# Minibinder design against Csm2 from Haliscomenobacteraceae

The binder covered a mostly helical surface of the type III-A CRISPR-associated protein Csm2, where a stretch near the N-terminus lies alongside the C-terminal helical region. The binder was a 66-residue minibinder that faced this surface with its first and third helices. All structures and outcomes here were computed rather than measured, and each change in binding reflects how a structure prediction model judged that variant's interface.

Target sequence: MAYQRQKRGQNEHIQVPDFQKTWIQEGIKGDAITFAEKLGEKLAQERFTTSQIRNFYGELKRIQLKGIASHKSAFHLLRPKLAYAAKRAEKSGGRGANRFKDEIFKAHQAVNIDENGFEDRFQNFCDLCEAILAFHKASGGKD

Starting binder sequence: SSSSEENKEIKKVFKEARDFVLSILKKGEKITESTLKSLAEKLQPIVGDNKLAQKLVLALLIRALD

In silico complex, binder last:
């Protein structure tokens, strides 16, 4: 494998696997961890900062602490909140916040908040978000 | 490749980390280096040889320290 020496650390090409809605529907699996790792690395490369999504993340934590069942409206409002954050970040020329938004929107839709089982699916959504942000930081991503 | 056992270990890491952090926040306490050391000690036996779970734990701890 000598031909692949700098594939990850120095390579501009970070291949992020496709999102799979089953990670939200059925639970986080090992391939979701690989996804979160690659996405986190890509986001760090693209200058994503967690400060860009502070309002989204703060609201997500508030819903998690208070309970999703009584905060479904706040869950729906996460989408426009994140879209606004990504639009503002776009002014600085970085593509990372928009990439984060695009992947989170797929996961958000998979929660299917109006159907039975939404509480477990929301928990999986939160776990996936935490993994992405953790690997972003581990990859040198800034606040 | 994901196996049934590897997936169970990954789910348990998330559950334990989530329960730990929420417990501290509900008490109004701050997350400190000491609390993170306690979390790391709690998670270590869960991950065993599971390399993906080990990576996840490390990433979670790195983020929490910052």
């Amino acid at each position: 494998m000598a031909y692949q020496r700098q594939k990850r650390g120095q390579n501009e090409h970070i291949q992020v696997p496709d999102f799979q809605k089953t990670w939200i529907q059925e639970g986080i699996k090992g391939d979701a961890i690989t996804f979160a790792e690659k996405l986190g690395e890509k986001l760090a490369q693209e200058r994503f900062t967690t400060s860009q999504i502070r309002n989204f993340y703060g609201e997500l934590k508030r819903i998690q602490l208070k309970g999703i069942a009584s905060h479904k409206s706040a869950f729906h409002l996460l989408r426009p909140k994140l879209a606004y954050a990504a639009k503002r970040a776009e002014k600085s020329g970085g593509r990372g916040a928009n990439r984060f938004k695009d992947e989170i929107f797929k996961a958000h839709q998979a929660v299917n908040i109006d159907e039975n089982g939404f509480e477990d699916r929301f928990q999986n959504f939160c776990d996936l978000c935490e993994a992405i942000l953790a690997f972003h930081k581990a990859s040198g991503g800034k606040d | 490749s994901s196996s049934s056992e590897e997936n169970k270990e990954i789910k348990k890491v998330f559950k334990e980390a989530r329960d730990f952090v929420l417990s501290i926040l509900k008490k109004g306490e701050k997350i400190t280096e000491s609390t993170l050391k306690s979390l790391a000690e709690k998670l270590q036996p869960i991950v065993g040889d599971n390399k993906l779970a080990q990576k996840l734990v490390l990433a979670l701890l790195i983020r929490a320290l910052d």

Each round mutated the working design, meaning the best design up to that point, and was compared with it. Mutations always refer to binder residues.

Round 1. The predicted outcome of R63M was a loss of binding to the target. Late in helix 3, the arginine had lain against target L133, A134 and K137. Methionine kept L133 and A134 but exchanged K137 for E130, an acidic residue whose charge it could not complement. Binder R18 also lost its hydrogen bond to target Q123. The site may prefer a long, positively charged side chain, and R63 was kept.

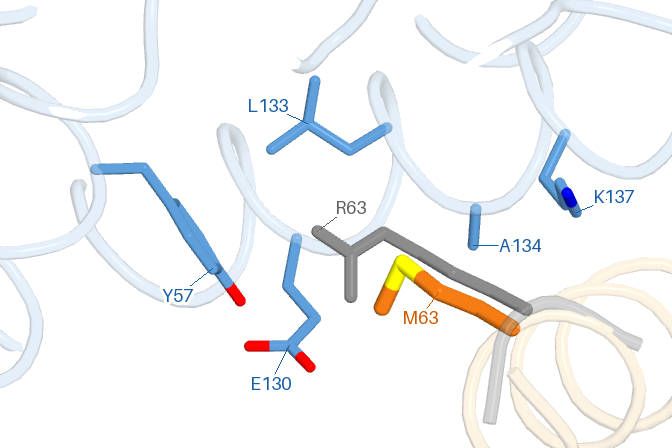
R63M near target E130, L133, A134 and K137, with the old side chain in gray, the new one in orange and target residues in blue. In every panel, a dashed line is a polar contact in that particular model; the text counts only contacts that most of the models share.

Round 2. If I10V were made, binding would probably be compromised, according to the model. Both side chains at this helix 1 position touched target I33, but valine is a carbon shorter and may have filled the space less well. Binder L56 shifted from target A131 to F135, and the hydrogen bond between binder R18 and target Q123 disappeared. Isoleucine stayed.

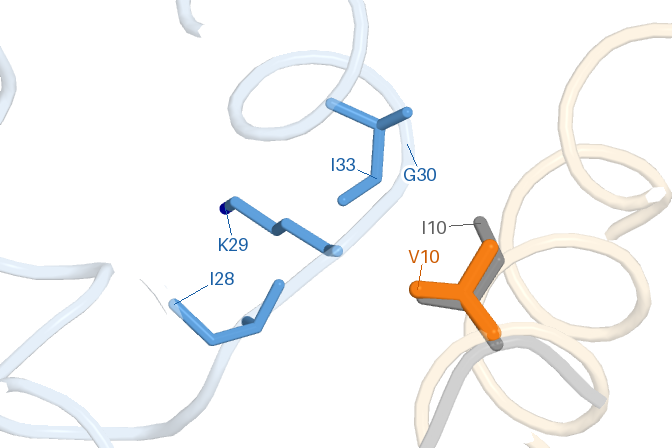
I10V beside target I28, K29, G30 and I33.

Round 3. Upon A59S, the complex was predicted to form far less readily. The helix 3 alanine had rested on target A134 and F135, whereas the serine variant could not be placed reliably on the target. A hydroxyl is costly to bury without a hydrogen-bonding partner, which may explain why it suited this nonpolar spot so poorly. The mutation was dropped.

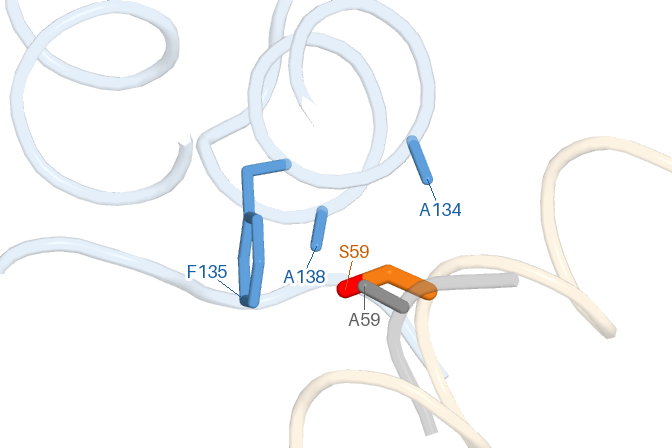
A59S with target A134, F135 and A138.

Round 4. Our model suggested that K11N enhanced recognition of the target. The helix 1 lysine had only grazed target I28, but asparagine made a hydrogen bond to the backbone of that loop residue. Its short amide appeared well sized to reach the exposed main chain. Binder L25 also picked up a contact with target L65. K11N entered the working design.

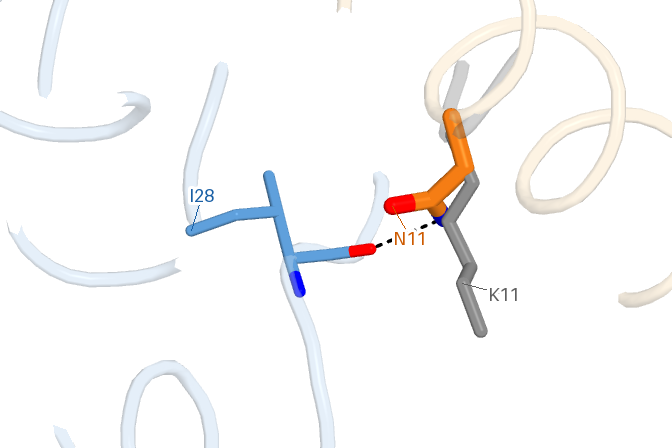
K11N next to target I28.

Round 5. The computed verdict on N7D was improved binding. Asparagine and aspartate, early in helix 1, both lay against target K29 and hydrogen-bonded to the backbone of G30, so the contacts did not explain the gain. A carboxylate may accept that bond more strongly or benefit from the nearby lysine, although no salt bridge was seen. N7D was carried forward.

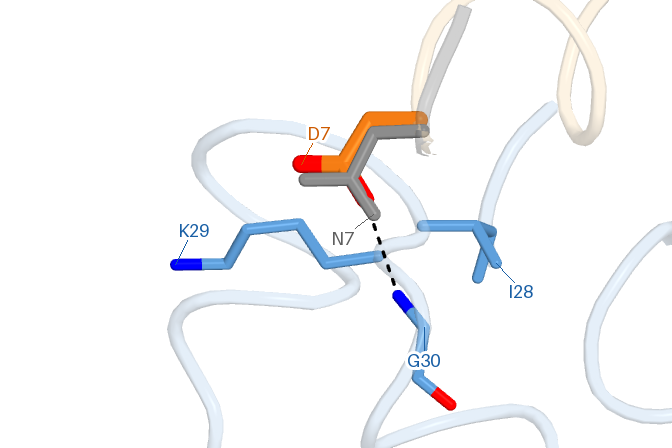
N7D with target I28, K29 and G30.

Round 6. The predicted outcome of I10V with D66N was a large loss of binding. Binder I10 had contacted target I33, while D66, at the binder's C-terminus, had formed a salt bridge with target K137 and sat near the like-charged D143. The double mutant had no dependable binding mode. I10V had already been unfavorable alone, but this round could not apportion the loss, and neither mutation was kept.

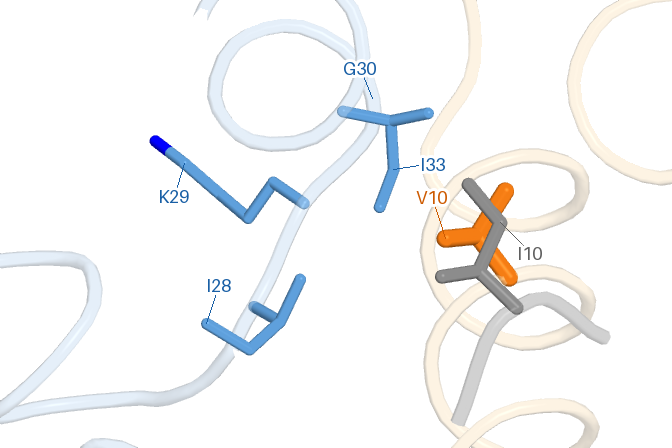
I10V near target I28, K29, G30 and I33.

Round 7. If S2F were made, the model indicated, binding would probably be severely compromised. In the binder's N-terminal loop, serine had hydrogen-bonded to the backbone of target G30. Phenylalanine merely leaned on that glycine, and binder I62 lost touch with target K137, while binder L56 gained F135. Replacing a small polar group with a bulky ring probably removed a useful anchor. S2 remained.

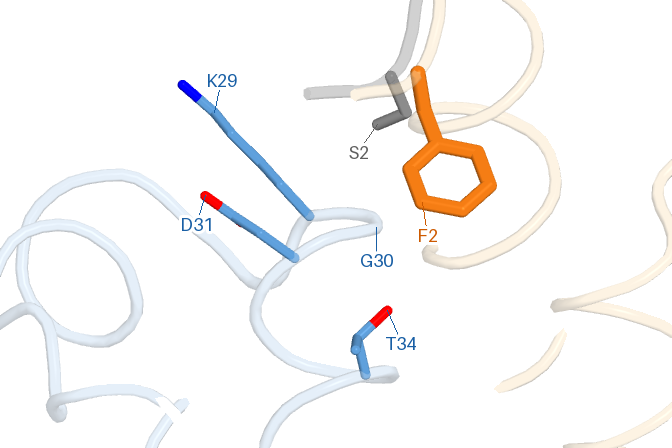
S2F beside target K29, G30, D31 and T34.

Round 8. Upon I10M and F14L together, the modelled complex formed much less readily. Methionine still reached target I33. One turn further along helix 1, however, phenylalanine had spanned target I28, I33, D127 and A131, and leucine retained only I28 and D127. The hydrogen bond from binder S2 and the contact of binder L56 with target A131 also went. Losing the ring probably left the hydrophobic center underfilled, though neither mutation was tested alone. Both were discarded.

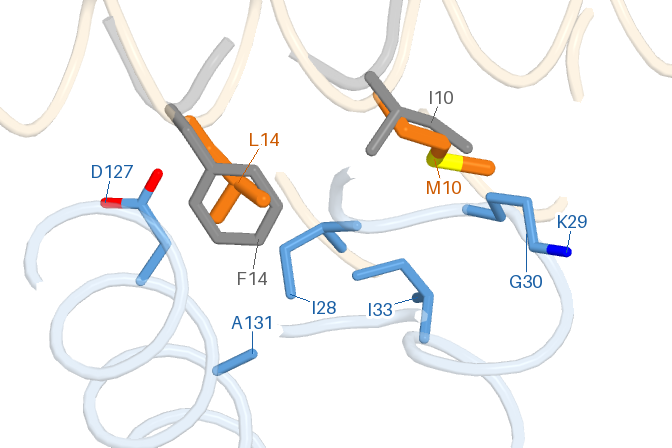
I10M and F14L with target I28, I33, D127 and A131.

Round 9. Our model suggested that K55M with A59L greatly hindered recognition of the target. In helix 3, K55 had formed a salt bridge with target E37 and lain against F135, while A59 sat on target A134 and F135. No trustworthy arrangement emerged for the variant. Methionine could not make the salt bridge, and leucine may have fitted awkwardly, but the two effects could not be separated. The working design was unchanged.

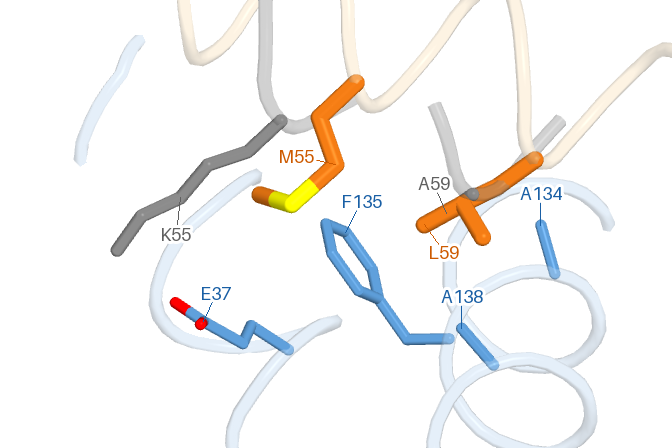
K55M and A59L near target E37, A134, F135 and A138.

Round 10. The predicted verdict on N11D was sharply reduced binding. The helix 1 asparagine had hydrogen-bonded to the backbone of target I28, and with aspartate the model no longer settled on a placement. The two are nearly the same size, but only asparagine has a side chain that can donate a hydrogen bond. If its partner was the backbone carbonyl, a carboxylate would have been repelled there. N11 was retained.

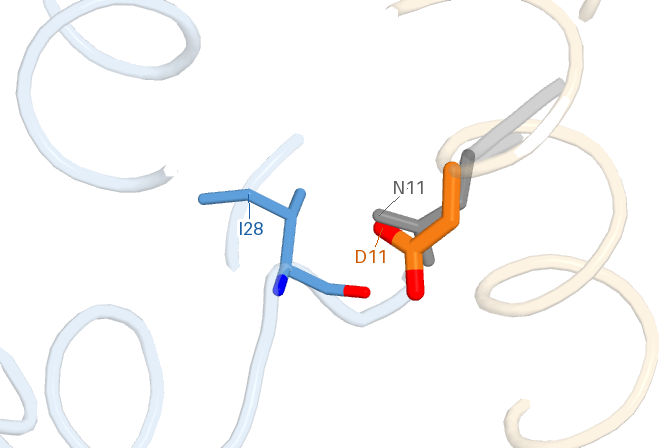
N11D by target I28, with the variant laid onto the earlier design's pose.

Round 11. The computed outcome of D7T was a loss of binding. Aspartate in helix 1 had contacted target K29 and hydrogen-bonded to the G30 backbone, whereas threonine only brushed I28 and K29. Binder S2 lost its own bond to G30 as well. The short, branched threonine presumably could not reach the backbone as asparagine and aspartate had. D7 stayed.

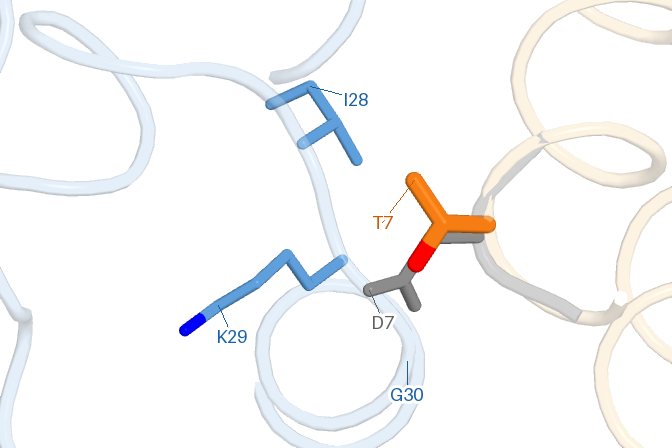
D7T alongside target I28, K29 and G30.

Round 12. If K26R and L52V were made, predicted binding would probably be compromised. At position 26 in helix 1, arginine made the same marginal contact with target L65 as lysine. At position 52 in helix 3, valine kept leucine's partners, target G30 and I33, and binder R63 even gained a hydrogen bond to target Y57. These contacts did not account for the decline, although the smaller valine may have packed more loosely. The pair was not adopted.

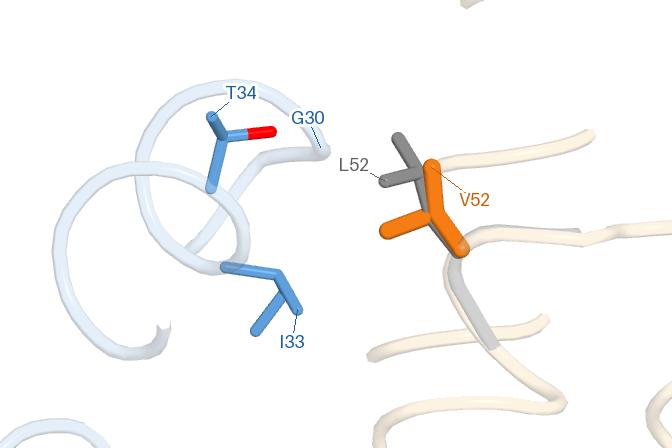
L52V against target G30, I33 and T34.

Round 13. Upon R18H, the complex was predicted to form far less readily. From helix 1, arginine had made a salt bridge with target D127 and a hydrogen bond to Q123, while lying against both. Histidine gave these up for a hydrogen bond to target Q64. Being shorter and mostly uncharged, it was probably a poor partner for the aspartate. R18 was kept.

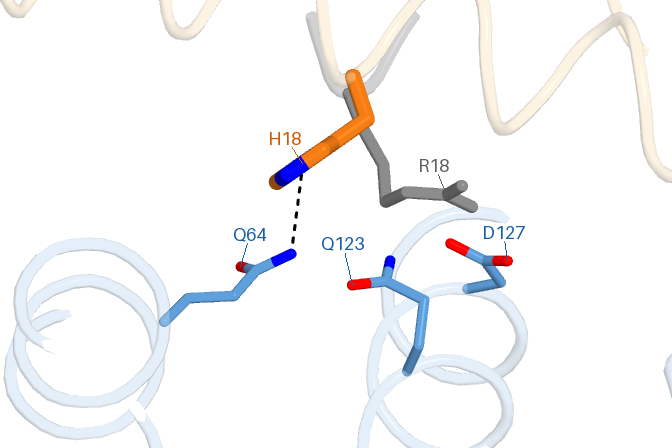
R18H among target Q64, Q123 and D127.

Round 14. Our model suggested that I10M with R63S strongly hindered recognition. I10 in helix 1 had touched target I33, and R63 in helix 3 had extended over target L133, A134 and K137. The variant's position on the target was too uncertain to assign contacts. Serine lacks both the reach and the charge of arginine, but methionine may also have contributed. Neither was carried forward.

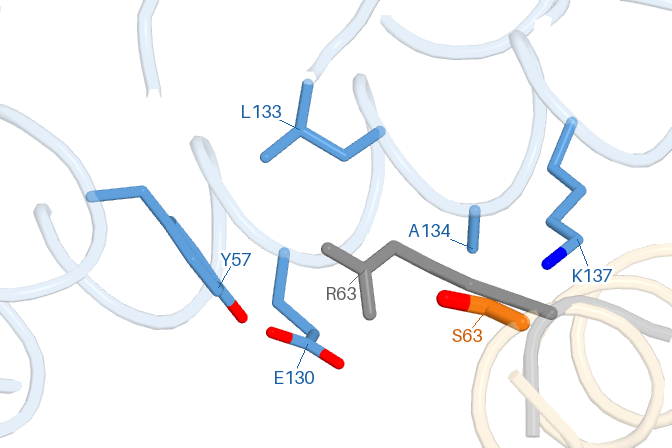
R63S with target Y57, E130, L133, A134 and K137.

Round 15. The modelled verdict on V21Q with L52I was improved binding. Valine in helix 1 had made no consistent target contact, whereas the longer, polar glutamine hydrogen-bonded to target Y57, K61 and E130. Isoleucine in helix 3 kept leucine's contacts with target G30 and I33. Binder R63 gained a hydrogen bond to target Y57 and left K137. The glutamine's network was a plausible source of the gain, but neither mutation was isolated. Both joined the working design.

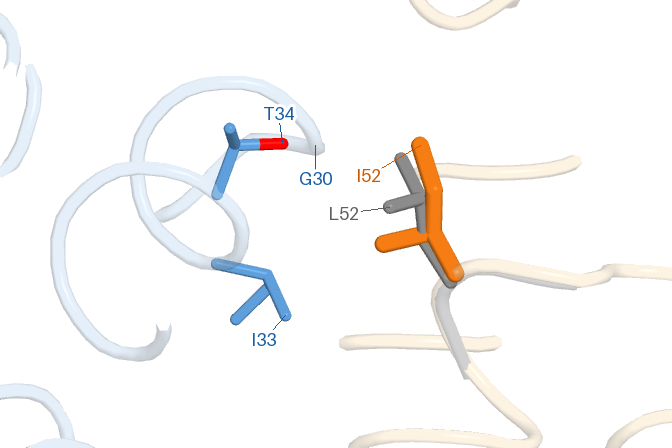
L52I beside target G30, I33 and T34.

Round 16. The predicted outcome of L60I was no real change in binding. The helix 3 leucine had rested on target A134, and isoleucine only skimmed it, while binder R63 regained contact with target K137. The exact shape of this hydrophobic side chain seemed to matter little. L60 remained.

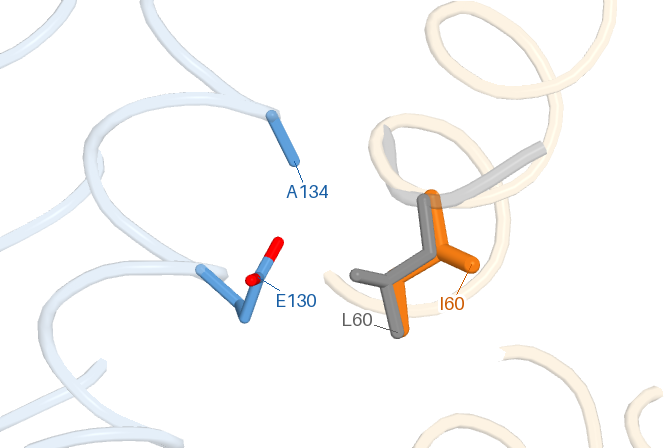
L60I near target E130 and A134.

Round 17. If A59I and R63E were made, both in helix 3, computed binding would probably be compromised. Isoleucine kept target A134 and F135 and added A138, so a larger side chain could be accommodated there. R63 had made a salt bridge with target E130 and a hydrogen bond to Y57. Glutamate lost both, along with L133, and put a negative charge near E130. Binder I62 also lost target A138. Repulsion was a likely contributor, though neither mutation was tried alone, and both were dropped.

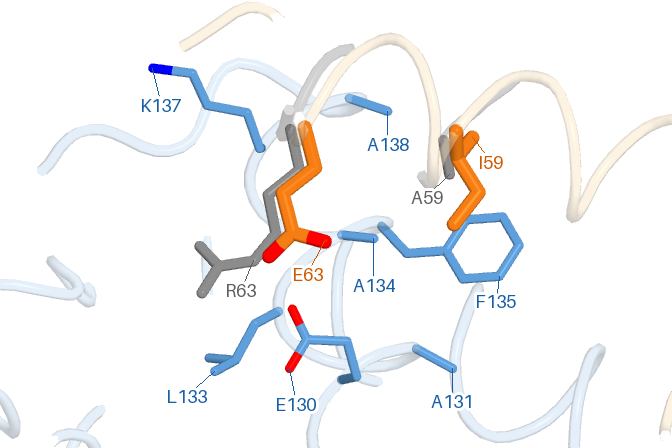
A59I and R63E with target E130, L133, A134, F135 and A138.

Round 18. Upon S38A and V47A, the complex was predicted to form about as readily as before. Both positions lay in helix 2 and had no persistent contact with the target before or after mutation, which fitted the lack of effect. The working design stayed as it was.

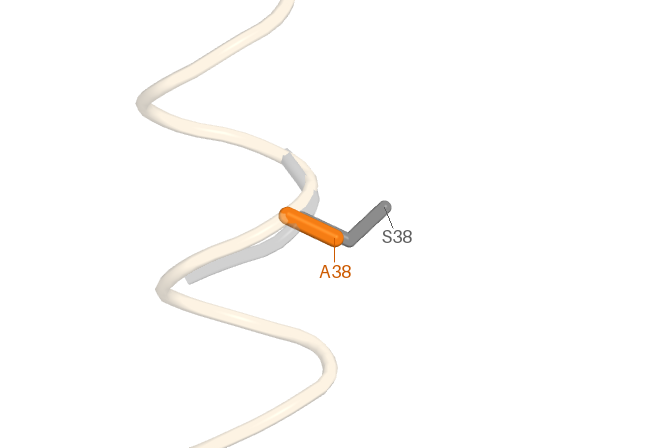
S38A, with no target residue close enough to be drawn.

Round 19. Our model suggested that D66N did not appreciably affect recognition. The C-terminal asparagine still lay against target K137, losing the salt bridge but also the like-charge approach to target D143. These effects may have cancelled. The result hinted that the large loss in round 6 involved I10V or the combination, although the working design had changed since then. D66 was kept.

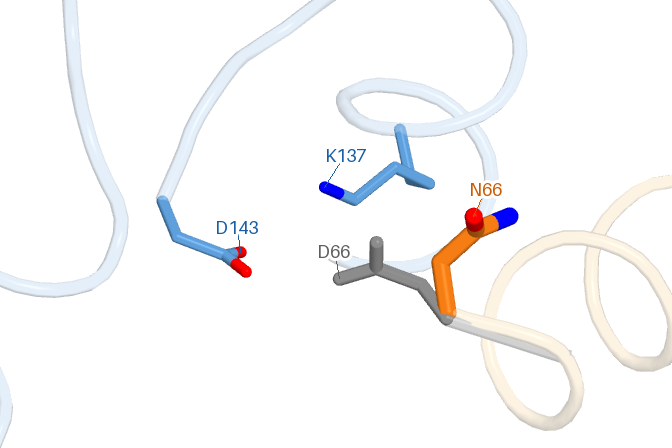
D66N with target K137 and D143.

The best design overall came from round 15 and carried N7D, K11N, V21Q and L52I. It was predicted to bind far better than the starting design, with a confidently modelled interface.

Final binder sequence: SSSSEEDKEINKVFKEARDFQLSILKKGEKITESTLKSLAEKLQPIVGDNKIAQKLVLALLIRALD

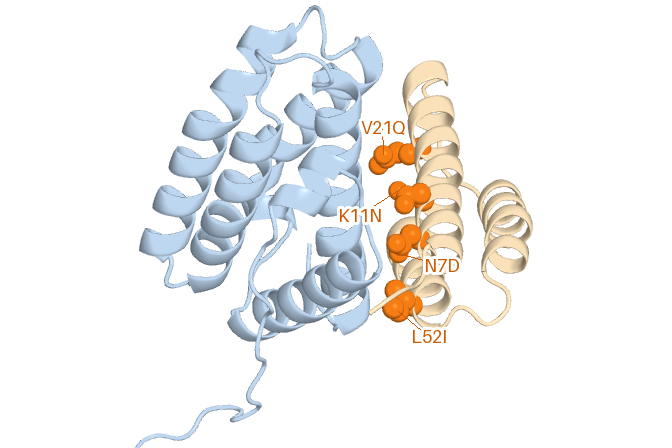
The final complex, with the target in pale blue, the binder in pale orange and side chains that differ from the start as orange spheres.

The predictions favored a well-filled hydrophobic center over target I28, I33 and A131, with isoleucine at binder position 10, an aromatic ring at 14, and sizeable aliphatic side chains at 52 and 56. Every variant that shrank 10, 14 or 52 fared worse, though only I10V was tested alone. Against target A134 and F135, they favored a nonpolar residue at 59. Alanine was the best supported, serine was strongly disfavored, and larger residues appeared only in unfavorable pairs.

Along the target backbone from I28 to G30, the predictions favored short hydrogen-bonding side chains: serine at binder position 2, aspartate at 7 and asparagine at 11. A bulky ring at 2, threonine at 7 and a negative charge at 11 were the changes to avoid.

Around the center, the favored design met target D127, E37 and E130 with long basic residues, binder R18, K55 and R63, and reached target Y57, K61 and E130 with Q21. Every variant that removed one of those positive charges was predicted to bind worse. The conservative changes tried at binder positions 60 and 66, and at 38 and 47 in helix 2, made little predicted difference.